# Design review: a minibinder against an AcrR family regulator

The target is an AcrR family transcriptional regulator from Actinomycetota, or possibly one domain of it.

Target sequence: MTSATGAHPTPAYLAATGERKTPSRATPAEAFAAARHRFLHGERLDMGELATELRVSRTTLYRWTGDRDRLLADVVWFELHRLVENAIAAAPGSGLPRLRQGIEWFLDATAQAAPLRALLATEGERAVRMLTAPNGPIRPRLVGLLTDAIEQEVTEGNYRPPAPPATLADGIVALGERYLHNGGDPTLNPDPATAHTVIALLLREEGISG

Starting binder, 72 residues: MATREEILEKGKKIFEEAKERGPEAAIELAKDFIEEFGDNDDEGLKALVKFVIFVLSFQFPDFETLAEEFKR

Structure prediction before any mutation:
């Protein structure tokens, strides 16, 4: 909750991202790593079990993490942030082809990710709210990250966007929400192919109708 | 010389092996993949290898340790 719309990441997030050396006893970084392990293995995050594993009080754990939902959201964002960065970095070329390929790889990976499927299955509407709430911990940061990626291609002279980069990024995220998790409806399957098609149309450069 | 198509094709084979026989069976293939392609002077190809390994670790947590060692 705090990191998507706030300027103040939790101590656990900061420690896990390498900004400070860890001491020899249980630390916020270890709390983040243990929560991350649970997420990646499809395990439910239980704060009592985590506190017991780390041999700290629940009060200490909550001080480090804020609460269960904040910690979980920080872990999910950590993985999604890295996924977007890696996908765009790996995409060849520049401009529209690079943006399309990176975004398509990001969407494909999220559609197939076992930890994300497990999260949606076990957390239900709570996971959907976490991922999609307009002022939540994920959506604004994801839109911002994609906006920055598009702006970089524009600044470098490689891309002529048909709309403002932030508008395009918001649209891409909305389409991902619609076609990848379908509002949490378990009777609908992810449809990344349709998302790819619509996003390609969304990103077409001005003057390339011909 | 390695190509993007070769890296992607071998990455896909590791993914399919992990799906069909479980990720433990594919770990040695992933190590071989990193050894063959990971030390690449081409920054684009190096980024592609990192992406393939990251996606494997995101799909199959068994690759987490390998991905963290390679990220360094």
């Amino acid at each position: 909750m705090t990191s998507a719309t706030g300027a103040h990441p939790t101590p656990a997030y900061l420690a896990a991202t390498g900004e400070r050396k860890t001491p020899s006893r249980a630390t916020p970084a270890e709390a983040f790593a243990a929560a991350r392990h649970r997420f990646l293995h499809g395990e439910r995050l239980d704060m009592g079990e985590l506190a017991t594993e780390l041999r700290v009080s629940r009060t200490t754990l909550y001080r480090w993490t804020g609460d269960r939902d904040r910690l979980l959201a920080d872990v999910v964002w950590f993985e999604l942030h890295r996924l977007v960065e890696n996908a765009i970095a790996a995409a060849p070329g520049s401009g529209l082809p690079r943006l399309r390929q990176g975004i398509e790889w990001f969407l494909d990976a999220t559609a197939q990710a076992a930890p994300l499927r497990a999260l949606l299955a076990t957390e239900g509407e709570r996971a959907v709210r976490m991922l999609t709430a307009p002022n939540g911990p994920i959506r604004p940061r994801l839109v911002g990250l994609l906006t920055d990626a598009i702006e970089q291609e524009v600044t470098e002279g490689n891309y002529r966007p048909p709309a403002p980069p932030a508008t395009l990024a918001d649209g891409i995220v909305a389409l991902g929400e619609r076609y990848l998790h379908n509002g949490g409806d378990p009777t609908l399957n992810p449809d990344p192919a349709t998302a790819h098609t619509v996003i390609a149309l969304l990103l077409r450069e001005e003057g390339i109708s011909g | 010389m390695a190509t993007r198509e070769e890296i992607l094709e071998k990455g896909k084979k590791i993914f399919e092996e992990a799906k069909e026989r479980g990720p433990e069976a594919a770990i040695e293939l992933a190590k071989d993949f990193i050894e063959e392609f990971g030390d690449n002077d081409d920054e684009g190809l190096k980024a592609l290898v990192k992406f393939v390994i990251f996606v494997l670790s995101f799909q199959f947590p068994d690759f987490e340790t390998l991905a963290e060692e390679f990220k360094r």

The site is mostly helical. A largely nonpolar stretch of the target, including L83, A87, A90 and W105, lies between the loop residue P92 and a patch formed by L40, H41 and Q112 to P115. The target's R36, E79 and R82 add charge. The starting binder meets this surface mainly with helix 3, supported by helices 1 and 4.

All structures and binding effects described here, however plausible, come from computation and have not been measured. Each mutant is built on and compared with the best design so far, initially the starting binder.

## 1. R4→M

In helix 1, the binder's R4 hydrogen-bonds to the backbone of target A90 and rests against P92. Methionine here is predicted to diminish binding sharply. M4 still reaches P92, but the hydrogen bond disappears, as does the contact between binder A47 and target A89. The likely problem is that a methionine side chain has no hydrogen-bond donor. R4 stays.

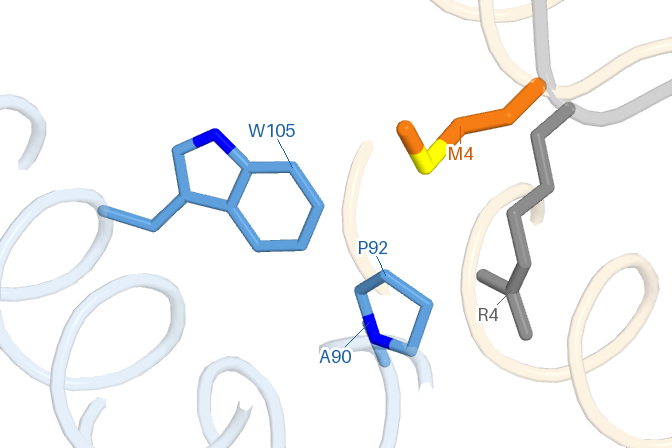
R4→M beside target A90, P92 and W105, with the old side chain in gray, the new one in orange and target residues in blue. Dashes in these pictures mark polar contacts in a single prediction; the discussion ignores those that don't recur across predictions.

## 2. L8→I and E68→F

The binder's L8, in helix 1, lies against target W105, while E68, in helix 4, forms a salt bridge with target R82. This mutant is a poorer predicted binder and is set aside. Neither new residue keeps a stable hold on the target, although binder L48 gains contact with A90. The cost could come from the lost packing, the lost charge pair or both.

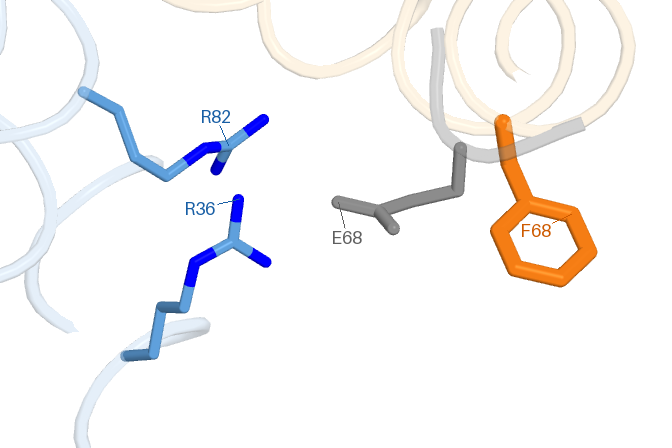
E68→F with target R36 and R82.

## 3. K10→A

K10, in the binder's helix 1, has no lasting contact with the target. Predicted binding is essentially unchanged with alanine, and the replacement is not kept. A10 also stays clear of the target, which probably explains the tolerance. Binder Q59 loses its hydrogen bonds to the backbone of Q112 and A114, at no apparent cost.

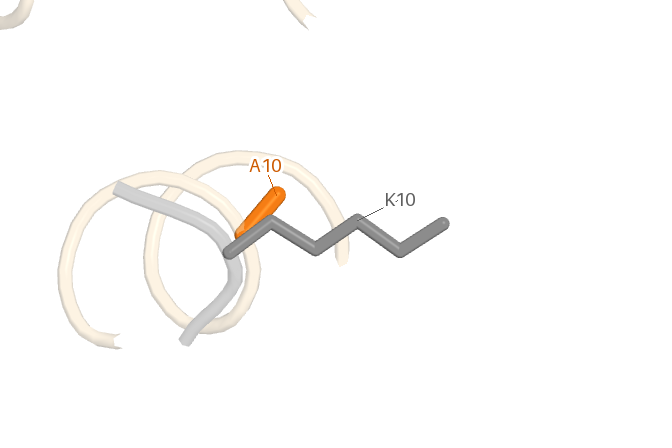
K10→A, with no target residue near enough to be drawn.

## 4. P61→M

The binder's P61, in helix 4, sits against target L40 and H41. The replacement is predicted to diminish binding, so proline remains. M61 keeps those neighbors and adds A114 and P115, while binder Q59 rearranges its hydrogen bonding and F54 loses target N86. The contacts give no clear explanation, though proline's rigid ring may help set the junction between helices 3 and 4.

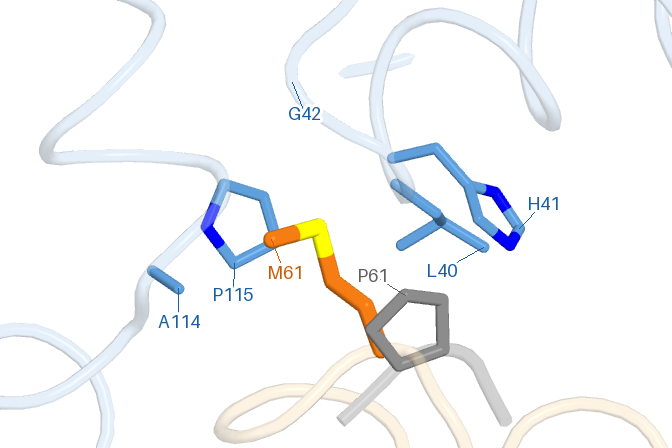
P61→M among target L40, H41, A114 and P115.

## 5. F51→G and V55→A

In helix 3, the binder's F51 nestles among target N86, A87, A90 and W105, and V55 just grazes L83 and A109. The result is a far poorer predicted binder, which is dropped. No reliable bound arrangement emerges. Removing the ring plausibly empties the middle of the interface, and glycine may loosen the helix, but the share due to V55→A cannot be separated.

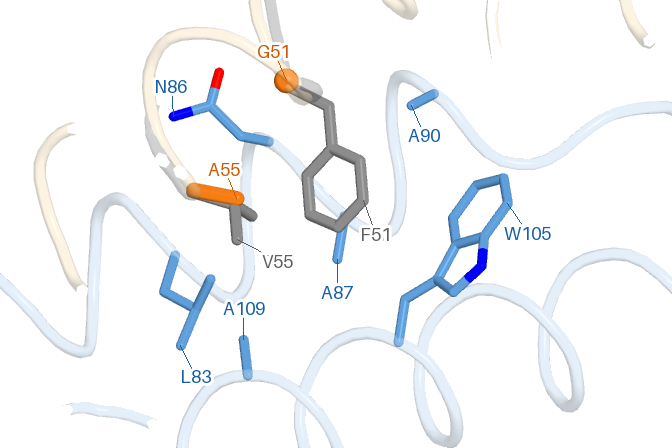
F51→G and V55→A laid onto the earlier design's pose, with target L83, N86, A87, A90, W105 and A109.

## 6. L48→Q and E68→N

Binder L48, in helix 3, touches target W105, and binder E68 pairs with R82. Together the replacements are predicted to diminish binding greatly, and neither is retained. Q48 leaves W105 to lie against A90 and hydrogen-bond to its backbone, N68 bonds to target R36, and binder Q59 loses its bond to A114. The new polar contacts apparently cannot make up for the lost nonpolar packing and salt bridge.

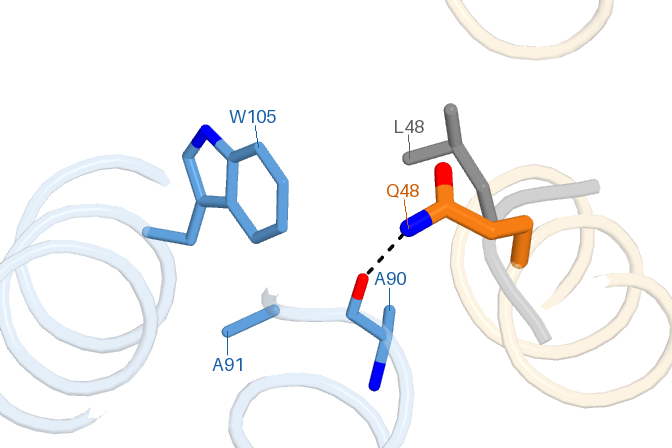
L48→Q with target A90, A91 and W105.

## 7. R4→Y

Tyrosine replaces the binder arginine that bonds to the backbone of target A90 and leans on P92. Predicted binding holds about level, and R4 remains in the best design so far. Y4 preserves these interactions, while binder L48 gains contact with A90 and E64 hydrogen-bonds to target H37. Set beside methionine, this suggests that a donor able to reach A90 matters more than positive charge.

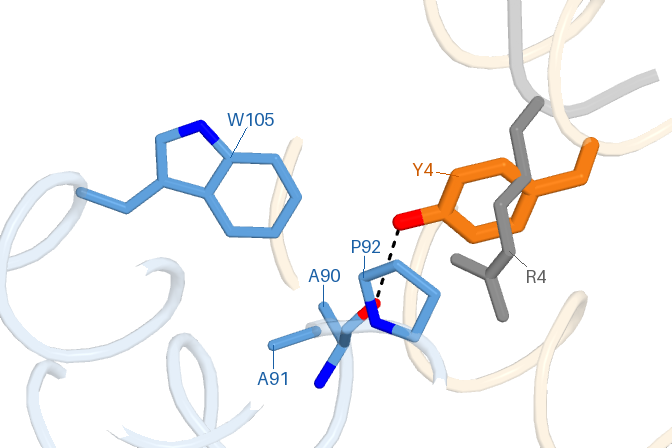
R4→Y next to target A90, A91, P92 and W105.

## 8. L48→Y and F58→Y

The binder's L48 meets target W105, and F58, farther along helix 3, is surrounded by target L40, E79, L83, A113 and L116. A much poorer predicted binder results, and it is discarded. The complex cannot be modelled with confidence. Extra bulk or a buried hydroxyl could be responsible at either position.

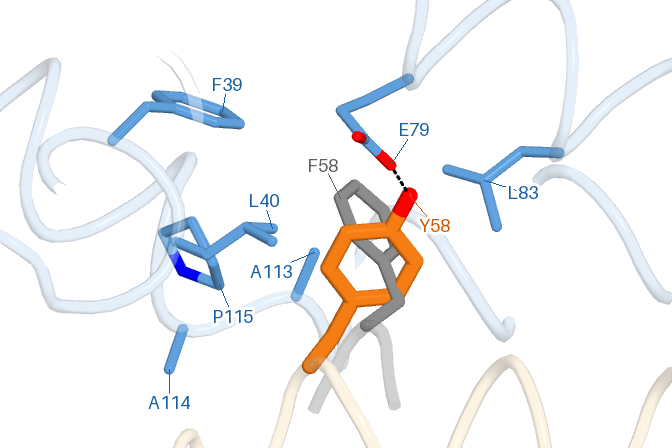
F58→Y amid target F39, L40, E79, L83, A113, A114 and P115.

## 9. R4→N and K71→R

Binder R4 engages target A90 and P92, while K71, in helix 4, sits near the like charge of target R82. This pair is predicted to diminish binding markedly and is not carried forward. N4 only brushes P92 and makes no bond to A90, binder A47 loses A89, and R71 remains near R82. Asparagine is probably too short to reach the backbone, which fits the other position 4 mutants, although R71 may contribute.

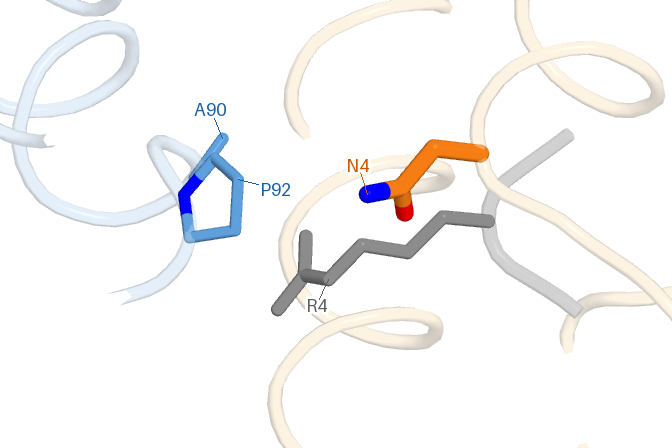
R4→N with target A90 and P92.

## 10. F54→W and P61→V

F54, in the binder's helix 3, lies across target R82, L83 and N86, and binder P61 contacts L40 and H41. The mutant is a far poorer predicted binder, so both original residues stay. V61 keeps proline's partners, but W54 holds only R82. Binder F58 also loses L40, and Q59 its bond to A114. The larger ring may fit badly and displace helix 3, though losing proline could matter too.

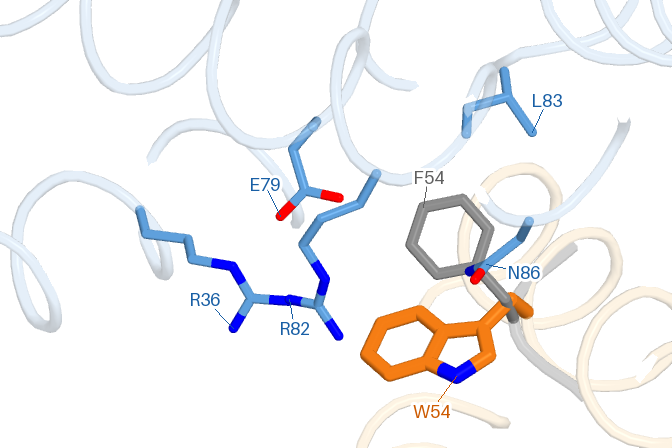
F54→W near target R36, E79, R82, L83 and N86.

## 11. F58→N

The binder's F58 occupies the pocket lined by target L40, E79, L83, A113 and L116. Asparagine is predicted to diminish binding severely and is not adopted. N58 makes only glancing contacts around the pocket, and binder Q59 loses its bond to A114. A small polar amide seems ill suited here, since it would give up water for mostly nonpolar neighbors.

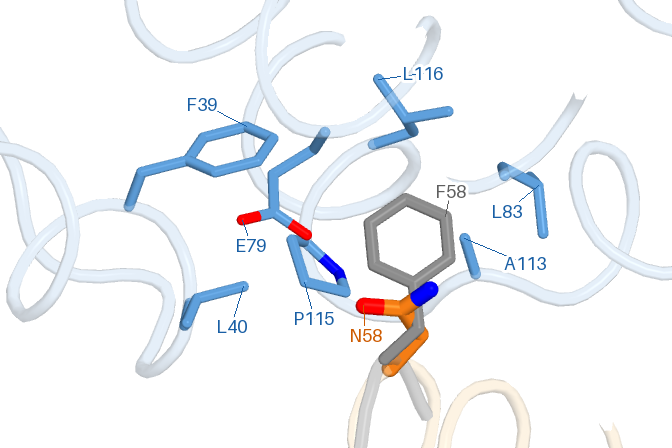
F58→N among target F39, L40, E79, L83, A113, P115 and L116.

## 12. E68→D

This replacement shortens the binder's acidic side chain that pairs with target R82. It makes little difference to predicted binding, and E68 is kept. D68 forms a salt bridge with target R36 instead, binder K71 no longer sits close to R82, and F54 loses N86. Either target arginine appears to be an acceptable partner.

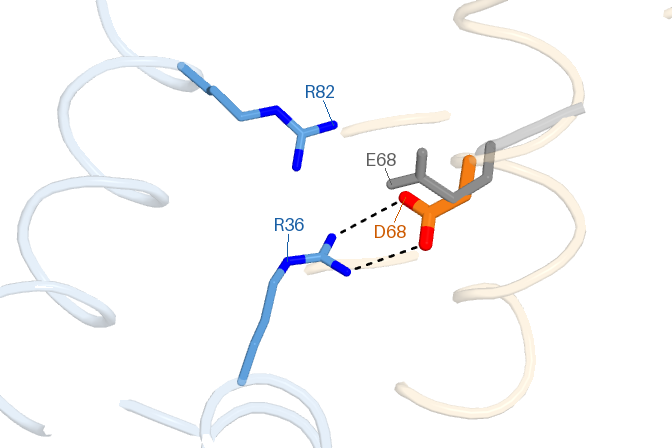
E68→D with target R36 and R82.

## 13. Q59→F

In helix 3, the binder's Q59 hydrogen-bonds to the backbone of target Q112 and A114. Phenylalanine gives a much poorer predicted binder and is left behind. There is no dependable model of the bound state. Because mutant 3 loses these hydrogen bonds without penalty, the likelier cause is a bulky nonpolar ring crowding the target's backbone.

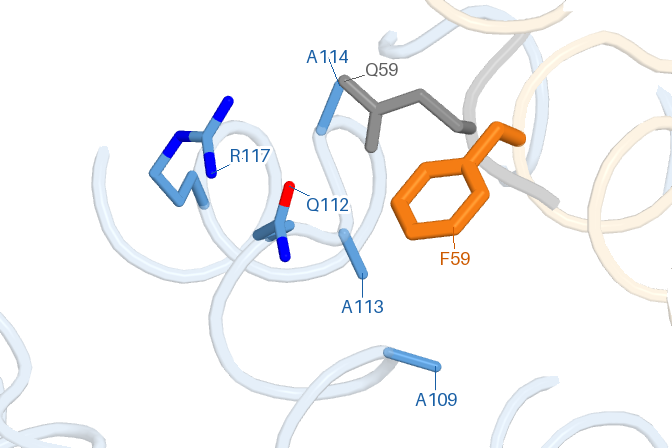
Q59→F beside target A109, Q112, A113, A114 and R117.

## 14. L48→W and F51→Y

Binder L48 and F51 both touch target W105, and F51 also meets N86, A87 and A90. Enlarging them together is predicted to diminish binding heavily, and the mutant is dropped. Its placement on the target is uncertain. The space around W105 may be too tight for the added bulk, but neither replacement is tested alone.

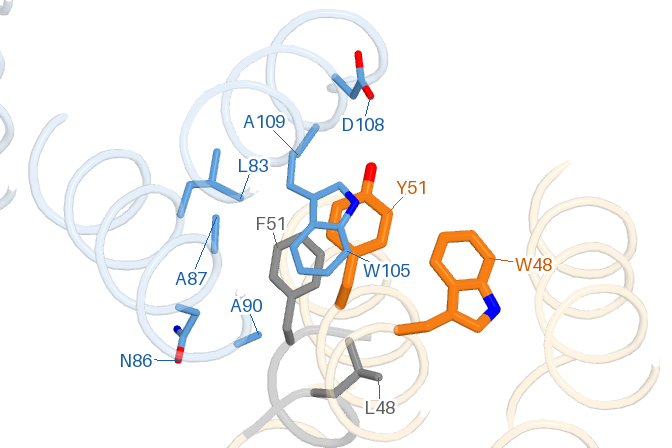
F51→Y and L48→W with target L83, N86, A87, A90, W105, D108 and A109.

## 15. K19→E and Q59→N

K19, in the binder's helix 1, makes no persistent target contact, whereas binder Q59 bonds to the backbone of Q112 and A114. These replacements are predicted to boost binding, and the mutant becomes the best design so far. N59 bonds to A114 alone, E19 stays off the interface, and binder A47 loses A89. The shorter amide may sit more comfortably against the backbone, or E19 may act through overall charge. The contacts do not settle which.

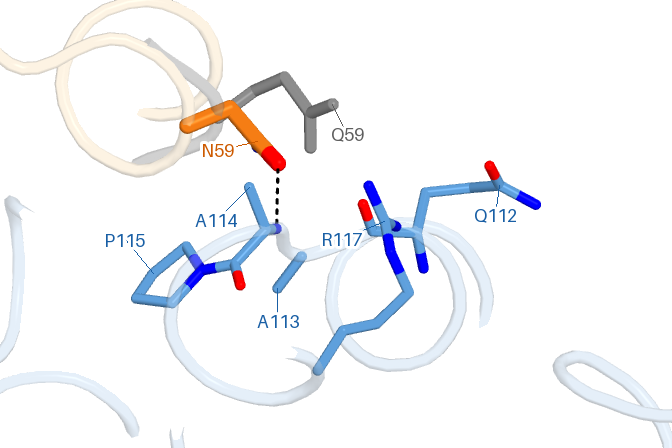
Q59→N alongside target Q112, A113, A114, P115 and R117.

## 16. F58→L

In the design carrying E19 and N59, binder F58 contacts target F39, L40, E79, L83, A113 and P115. Leucine makes a better predicted binder and joins those residues in the best design so far. L58 packs against just A113 and P115, and binder A47 regains A89. A smaller side chain that remains nonpolar, unlike asparagine, may let helix 3 settle better along the site.

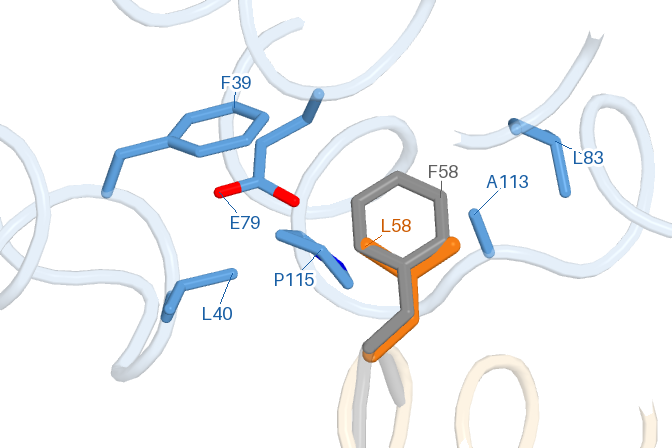
F58→L among target F39, L40, E79, L83, A113 and P115.

## 17. K50→R

The binder's K50, in helix 3, lightly touches target N86. Arginine leaves predicted binding about the same and is not taken forward. R50 likewise only skims N86, while binder L58 gains contact with E79. The position is probably too peripheral for an exchange of positive side chains to matter.

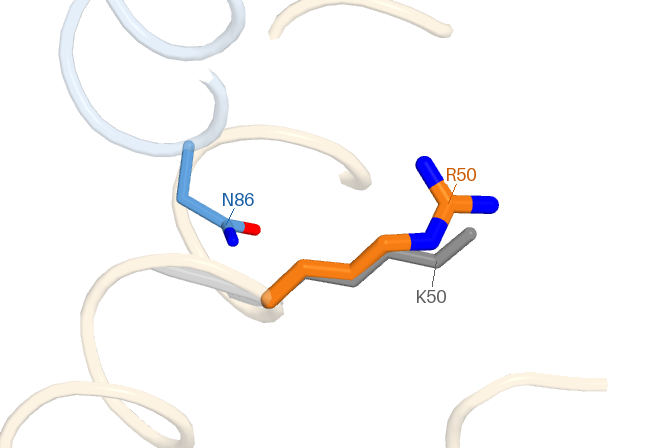
K50→R beside target N86.

## The best design and what the target wants

The best design overall is mutant 16, which carries K19→E, F58→L and Q59→N. It is a better predicted binder than the starting design, and its interface is modelled with confidence.

Final sequence: MATREEILEKGKKIFEEAEERGPEAAIELAKDFIEEFGDNDDEGLKALVKFVIFVLSLNFPDFETLAEEFKR

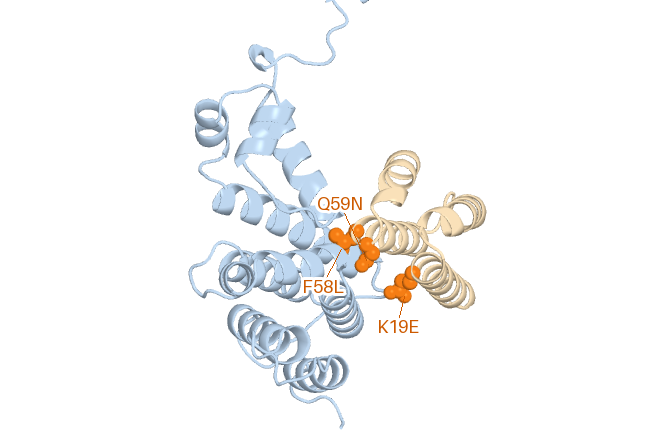
The whole final complex, with the target in pale blue, the binder in pale orange and side chains that differ from the start as orange spheres.

The predictions favor a closely fitted nonpolar face on the binder's helix 3. L48 and F51 cover target A90 and W105, with L8 also against W105, and F54 spans R82, L83 and N86. These binder positions are changed only in double mutants, so their individual importance is inferred. At position 58, leucine is favored over phenylalanine, at least alongside E19 and N59.

Around that face, the predictions favor a long hydrogen-bond donor such as arginine or tyrosine at binder position 4, an amide at 59 and proline at 61. The benefit of N59 cannot be separated from that of E19. Acidic residues on helix 4 appear to suit the target's arginines, although the final model retains the salt bridge from binder E64 to R36 and not that from E68 to R82.

The changes to avoid, on these predictions, are a side chain at binder position 4 that cannot bond to target A90, a small polar residue at 58 and a bulky ring at 59. Enlarging 48, 51 or 54, making 48 polar and stripping the ring from 51 are probably unfavorable too.